The starting design is a 93-residue helical minibinder that lays its fourth helix along a DUF7674 family protein from Ruminococcus, with support from its first and third helices.

Target: MNVLQLDKNDCAKMLAERLPDGKRLYSGHMEMYGEVLLHVLVGEMINIPLTELLKADKEHEMIRLYCEVIGEMWRNGDEDVVNAVEVSVLEYLTDNSEAWQCFGRHISHDFRCYINNVFIPANANYLNAEKLKGK

Starting binder: MDYRSLAVEAVDDAKERLRRGESPEEVFRRIYEFARSHGLDRLAEMFRERAEKLLERYRRSGGSERGFLRLTYFLQALKDYLIAEFAKKAAAQ

Computed backbone of the complex, before any changes:
């Protein structure tokens, strides 16, 4: 049992510290909303820039940075953070098969197994996502 | 009027109605109508499309605990977007 789970506020600060332009995006978010709206923040800080990289299949070091951060959210996050990973990251990535498979090549094995064995079966009628093949 | 509080109340009420066993279809329809009544038509249509797929999933699962969790995850995401859209409308006025 992990006593120190990452809550939405800790997650937002981690994103701000580790992602490109993160401090500026976090500051703008807090100025506009006055609170962490995690699904909205993840959309701006992760989904938009990562989708572009995955579609181009370039800047692999940057792709791996995003994947590492997302993996940490999934592995160490509380219920709210895991919700954001599944609803606001994974679901969005399934819209483009090439980007989805590119994402799958850069995430950890345990995260790929979770996606293939838990996430995809749970969303089979909602998302038409294929299993991730890996490297 | 505090639109943020209205959004939070509407979604929290929806989650409580689900927990009490009310029809997920009716609960999601109420949230759709709430968004429409406050001029958030584009967001409401996005909610409706995803909600229809999620509800079909839930029915096919026979109302499983995992299916129920997905409904609550969806509502939590909706709360964030409702709050954001209300904040944007207020700032634009």

On the binder's helix 4, Asp80 hydrogen-bonds to the backbone of target Leu38 and His39, while Ala84 and Ala87 rest against target Tyr33. Binder Arg4 and Arg50 form salt bridges with target Glu35 and Glu91, respectively, and helix 3 reaches the target's Ala122 to Tyr126 stretch. All structures and binding changes here are computed, and none has been confirmed by measurement.

Each variant is compared with the parent, the best design up to that point. Residues are the binder's unless marked as the target's.

The first variant, p.Arg57Val/p.Asp80Trp, is expected to be a much weaker binder. The model finds no reliable way to dock it. Valine cannot reproduce Arg57's hydrogen bond to the backbone of target Ala122, and tryptophan replaces the carboxylate that held target Leu38 and His39 with a bulky ring. Either loss could be responsible.

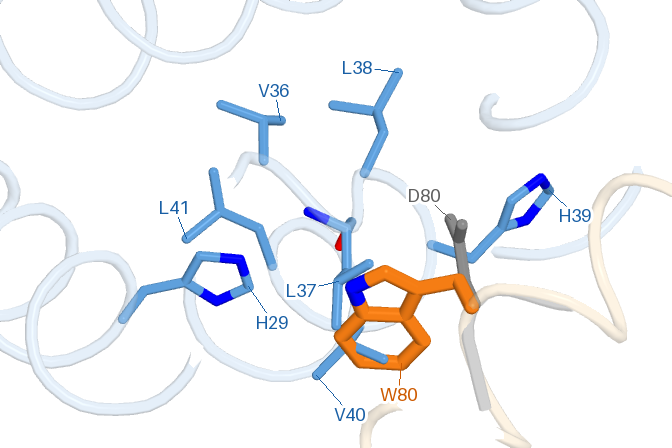
p.Asp80Trp laid onto the parent's pose near target Leu37, Leu38 and His39, with the old side chain gray, the new one orange and target residues blue. In every panel, a dashed line is a polar contact in that particular model; the text counts only contacts that most of the models share.

The pair p.Arg59Pro/p.Lys88Arg is predicted to boost binding. Lys88 only grazed target Tyr33, whereas arginine, with its longer reach and flat guanidinium group, packs against it and forms a hydrogen bond. That is a plausible source of the gain, though loop position 59, which makes no steady contact, could contribute by stiffening the binder. This becomes the parent.

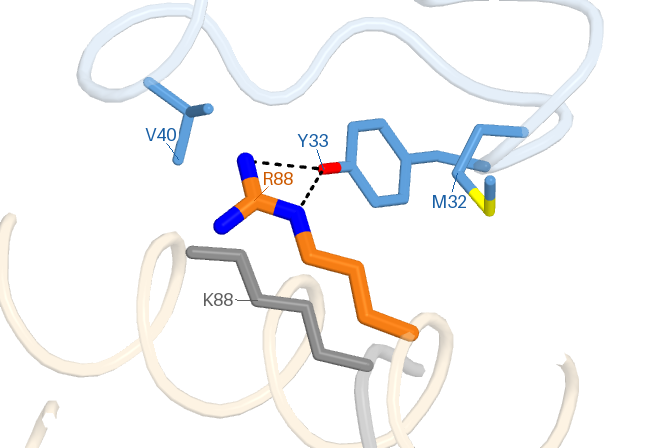
p.Lys88Arg beside target Met32, Tyr33 and Val40.

With p.Ser64Gly/p.Ala84Pro, the design is far less likely to bind, by the model. No dependable pose emerges. Ser64 lies in a loop without steady target contact, but Ala84 sat against target Tyr33 and Val40. Proline lacks the backbone NH that a helix needs, so it probably distorts helix 4 here.

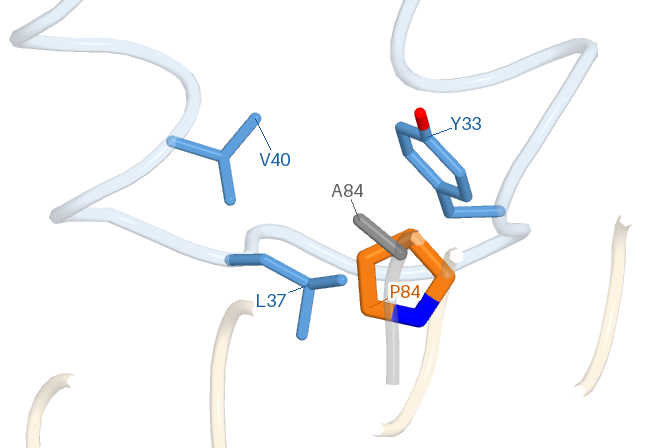
p.Ala84Pro with target Tyr33, Leu37 and Val40.

Next, p.Leu71Tyr/p.Ala84Pro is expected to hurt badly. The binder adopts a different pose, in which neither substituted position steadily touches the target. Two large setbacks with different partners point to the shared proline.

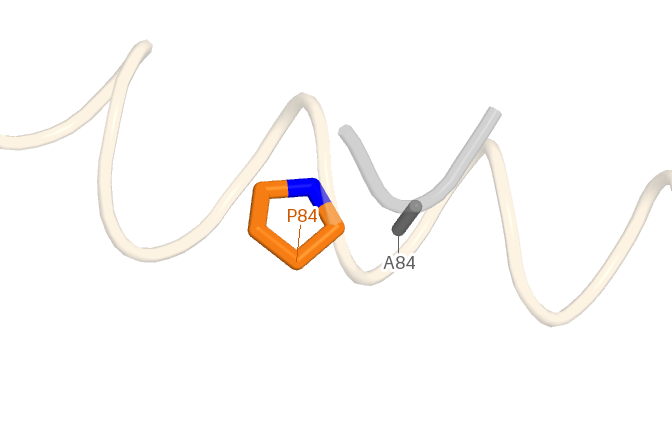
p.Ala84Pro with the parent laid onto the variant's pose, and no target residue close enough to draw.

Predicted binding is about the same for p.Leu54Ile/p.Arg70Leu. Position 54 loses its packing on target Tyr126. Leu70 gives up arginine's salt bridge to target Glu91 and hydrogen bond to target Asn123, but packs against that asparagine. Exposed polar contacts compete with water, which may be why they seem dispensable here. The parent stays.

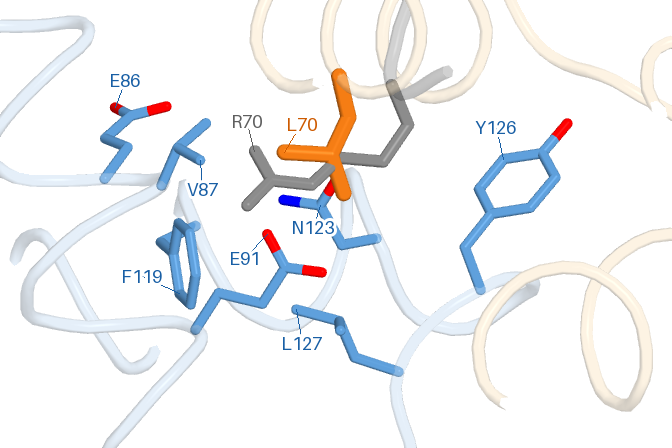
p.Arg70Leu among target Glu86, Glu91 and Asn123.

The variant p.Pro59Leu/p.Asp80Glu is expected to be a weaker binder. Glutamate keeps aspartate's hydrogen bonds to the target backbone, but neighboring Tyr81 loses its packing on target His39. The extra methylene may nudge the helix out of place, although removing the loop proline could also matter.

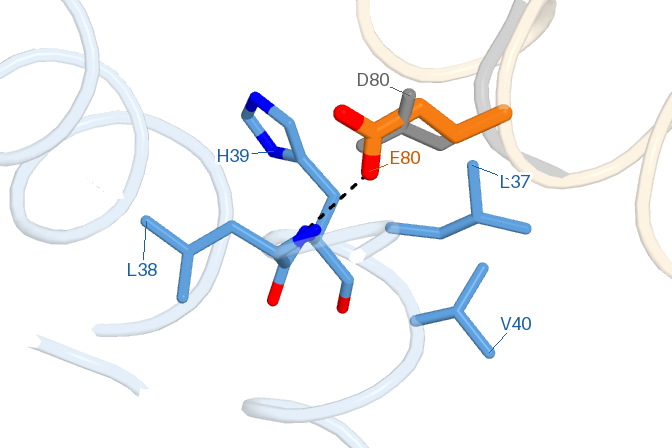
p.Asp80Glu against target Leu37, Leu38, His39 and Val40.

Combining p.Arg57Asp/p.Arg88Met makes no real difference to predicted binding, and neither is kept. Asp57 still packs on target Tyr126 and adds a hydrogen bond to target Asn125. Met88 trades the bond to target Tyr33 for nonpolar contact with target Met32. Gains and losses may simply cancel.

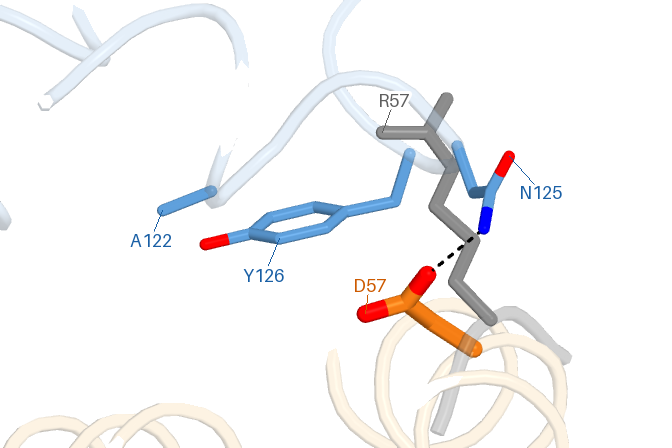
p.Arg57Asp near target Ala122, Asn125 and Tyr126, with the parent laid onto the variant's pose.

For p.Arg70Trp/p.Asp80Val, the model says binding is far less likely. It cannot place the binder with confidence. Arg70's polar contacts were lost earlier without evident cost, so suspicion falls on valine, whose side chain cannot make Asp80's hydrogen bonds. Crowding by Trp70 remains possible too.

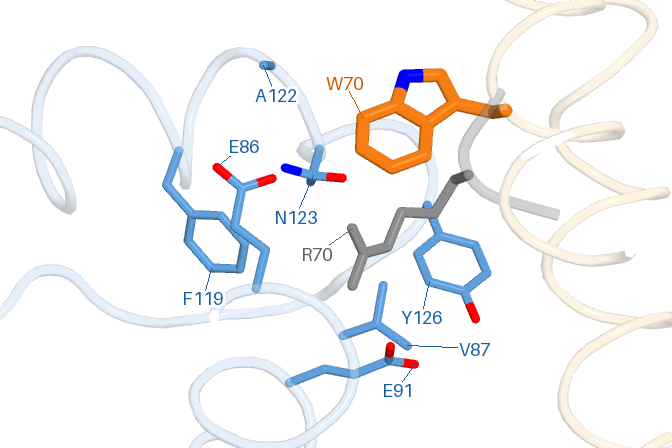
p.Arg70Trp near target Glu86, Glu91, Phe119 and Asn123.

The substitutions p.Leu69Glu/p.Ala77Ser are expected to help. Ser77 packs on target His39 as alanine did, position 69 makes no steady contact either way, and Arg57 gains a hydrogen bond to the backbone of target Ala124. The local contacts do not explain the improvement, and neither substitution can take sole credit. Both carry forward into the new parent.

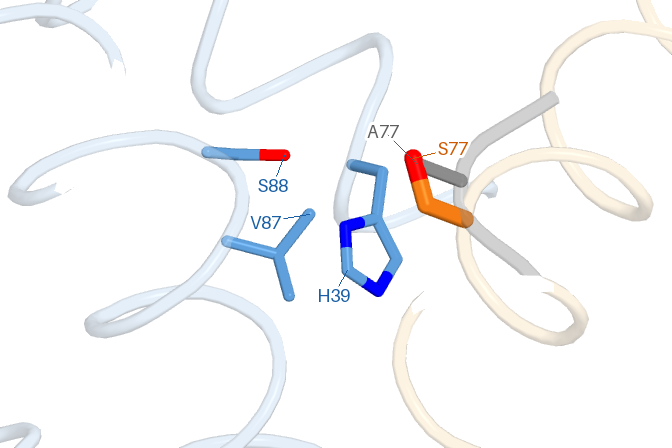
p.Ala77Ser beside target His39, Val87 and Ser88.

Binding is predicted to hold roughly level with p.Tyr73Arg/p.Tyr81His, so the parent stands. Tyr73 lay across target Glu79, Asn83 and Val87; arginine keeps Asn83 and forms a salt bridge with target Glu86. Arg70 loses its own bridge to that glutamate, suggesting one charge pair merely replaces another. His81 retains target Val40 but loses target His39.

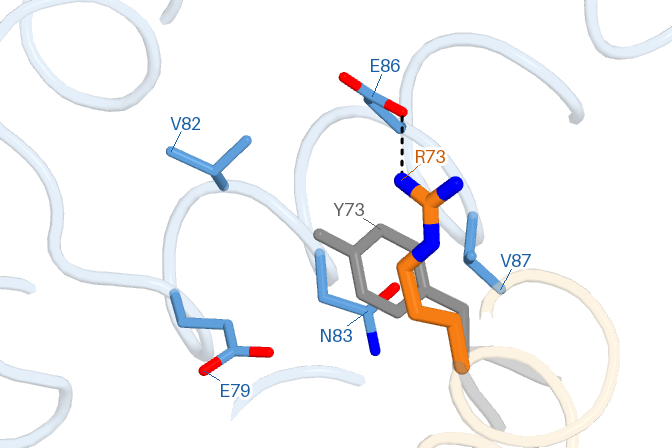
p.Tyr73Arg with target Glu79, Asn83, Glu86 and Val87.

In contrast, p.Tyr73Arg/p.Phe74Leu is predicted to diminish binding. Arg73 again pairs with target Glu86, but Lys53 leaves target Tyr126, and Arg57 and Tyr58 lose their hydrogen bonds to the backbone of target Ala124 and Ala122, respectively. Phe74 has no steady target contact, so shrinking it may disturb the binder's own packing.

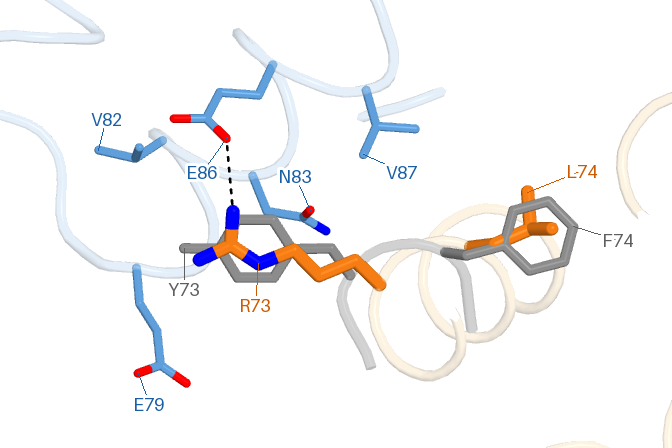
p.Tyr73Arg/p.Phe74Leu near target Glu79, Asn83, Glu86 and Val87.

A weaker binder is expected from p.Arg57Glu/p.Arg88Tyr. Glu57 exchanges arginine's hydrogen bonds to target Pro121 and Ala124 for new ones to target Asn125 and Tyr126, and Tyr58 lets go of target Ala122. Tyr88 packs on target Met32 instead of bonding to target Tyr33. The new contacts apparently fail to repay the old.

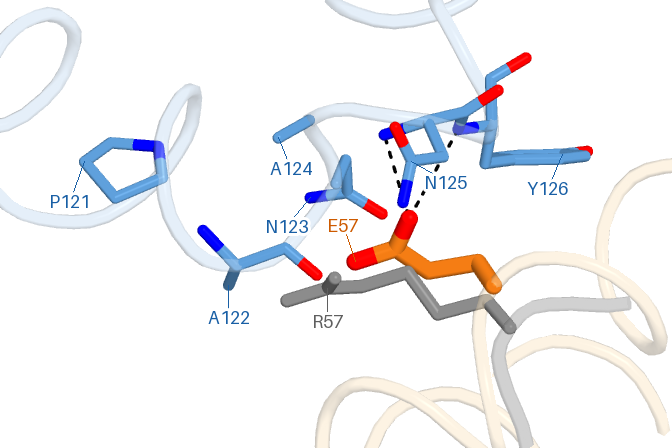
p.Arg57Glu along the target stretch from Pro121 to Tyr126.

The variant p.Arg57Met/p.Asp80Phe is predicted to diminish binding sharply. No trustworthy pose is found. Both positions lose side chains that hydrogen-bonded to the target backbone. Their effects cannot be separated, but tryptophan, valine and phenylalanine at position 80 have now all accompanied the same collapse.

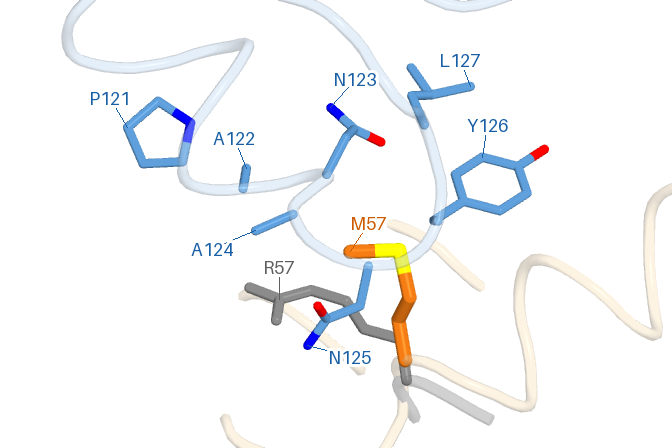
p.Arg57Met laid onto the parent's pose near target Pro121, Ala124 and Tyr126.

By the model, p.Lys53Met/p.Ala87Gly is much less likely to bind. Met53 loses lysine's packing on target Tyr126, and Gly87 lacks the methyl that rested on target Tyr33. Glycine also tends to loosen helices. Arg57 and Arg70 find new contacts with target Tyr126, but the hydrogen bonds to target Ala122 and Ala124 disappear, so both ends of the interface appear to suffer.

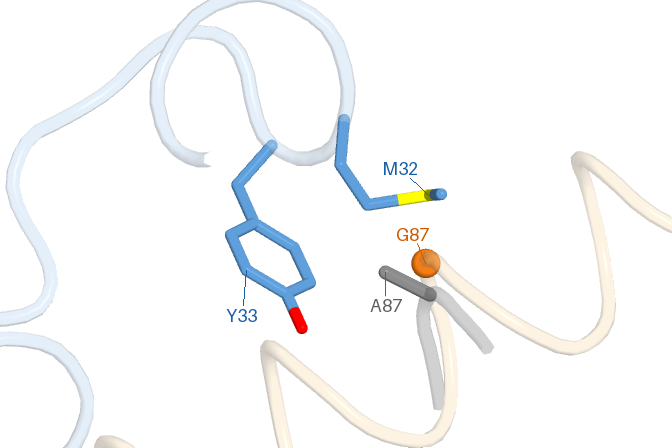
p.Ala87Gly beside target Met32 and Tyr33.

Little change in binding is expected from p.Arg4Asn/p.Ala87Ile, which is not kept. Asn4 replaces the salt bridge to target Glu35 with a hydrogen bond, and Ile87 covers target Met32 as well as Tyr33. Arg57 loses its bond to target Ala124. Position 87 seems to have room for a larger nonpolar side chain, whose packing may offset those losses.

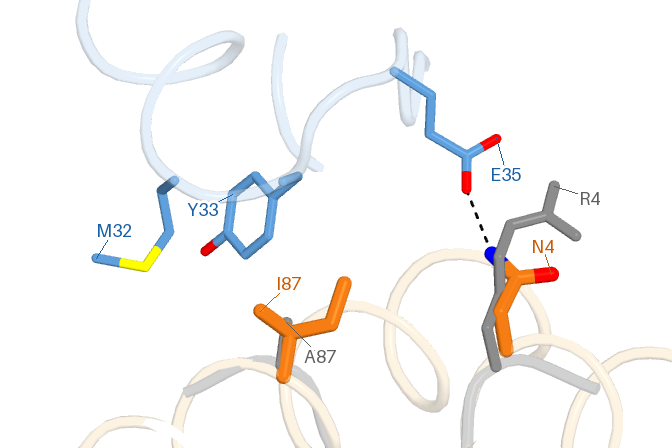
p.Arg4Asn/p.Ala87Ile with target Met32, Tyr33 and Glu35.

The pair p.Gln76Met/p.Arg88Asn is expected to hurt. Local contacts offer little explanation: Met76 only brushes target His39 and Asn83, as glutamine did, and Asn88 still hydrogen-bonds to target Tyr33. Farther away, Lys53, Arg57 and Tyr58 lose contacts with target Tyr126, Ala124 and Ala122, respectively, suggesting a shift in how the binder sits.

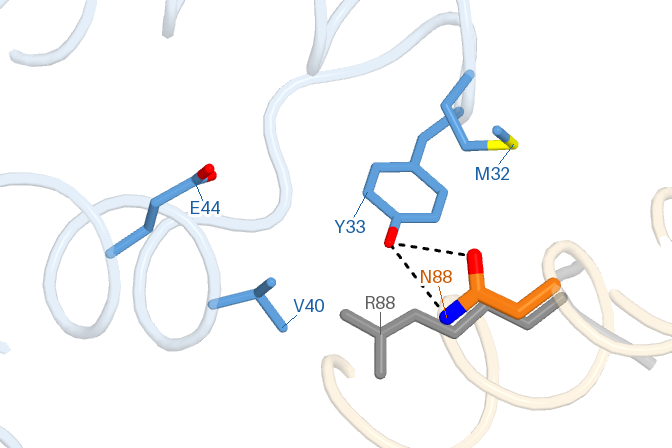
p.Arg88Asn near target Met32, Tyr33 and Val40.

With p.Arg4Lys/p.Leu54His, the design is expected to be a weaker binder. Lys4 keeps the salt bridge to target Glu35 but loses arginine's packing, while His54 adds a hydrogen bond to target Tyr126. Other arginines gain contacts too, yet Lys53, Arg57 and Tyr58 lose the same ones as in the previous variant. The original arrangement there may be worth more than its replacement.

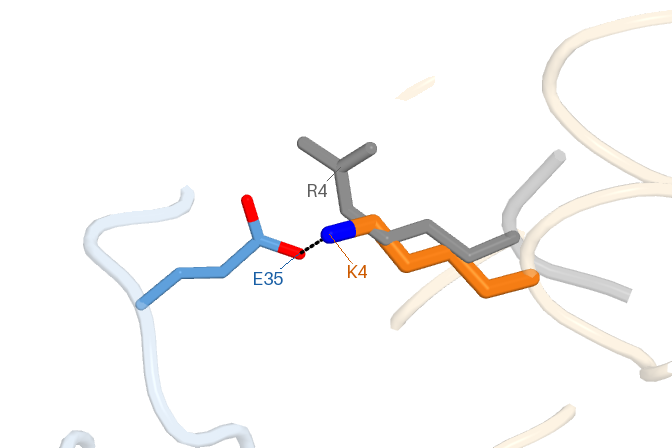
p.Arg4Lys beside target Glu35.

The best design overall is therefore the last parent, carrying p.Arg59Pro/p.Leu69Glu/p.Ala77Ser/p.Lys88Arg. It has a confidently modelled interface and is expected to be a much stronger binder than the start.

Final binder: MDYRSLAVEAVDDAKERLRRGESPEEVFRRIYEFARSHGLDRLAEMFRERAEKLLERYPRSGGSERGFERLTYFLQSLKDYLIAEFARKAAAQ

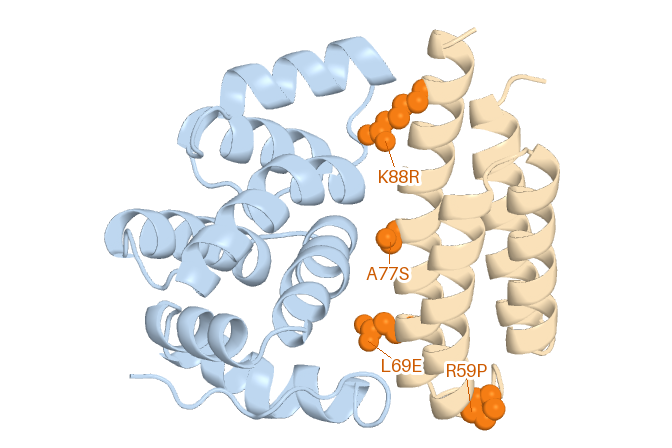
The final complex, with the target pale blue, the binder pale orange and side chains that differ from the start as orange spheres.

The predictions favor an intact helix 4 with a short carboxylate, Asp80, against the backbone of target Leu38 and His39. Around it, they favor small Ser77 on target His39, a ring at 81 on target Val40, and nonpolar side chains at 83, 84 and 87 against target Leu37 and Tyr33. Arg88 suits the Tyr33 edge, though methionine appears tolerable.

At the other end, they favor Lys53 and Leu54 on target Tyr126, with Arg57 and Tyr58 hydrogen-bonding to the target backbone between Pro121 and Ala124. Every variant seen to lose Tyr58's bond was predicted to bind less well. Arginines at 4, 50 and 70 complement the target's glutamates, although those at 4 and 70 look replaceable.

Because substitutions came in pairs, individual blame remains an inference. Still, the predictions argue against nonpolar residues at 80 and proline at 84, and more tentatively against glutamate at 80, glycine at 87, or any new contact that costs the hold on target Ala122.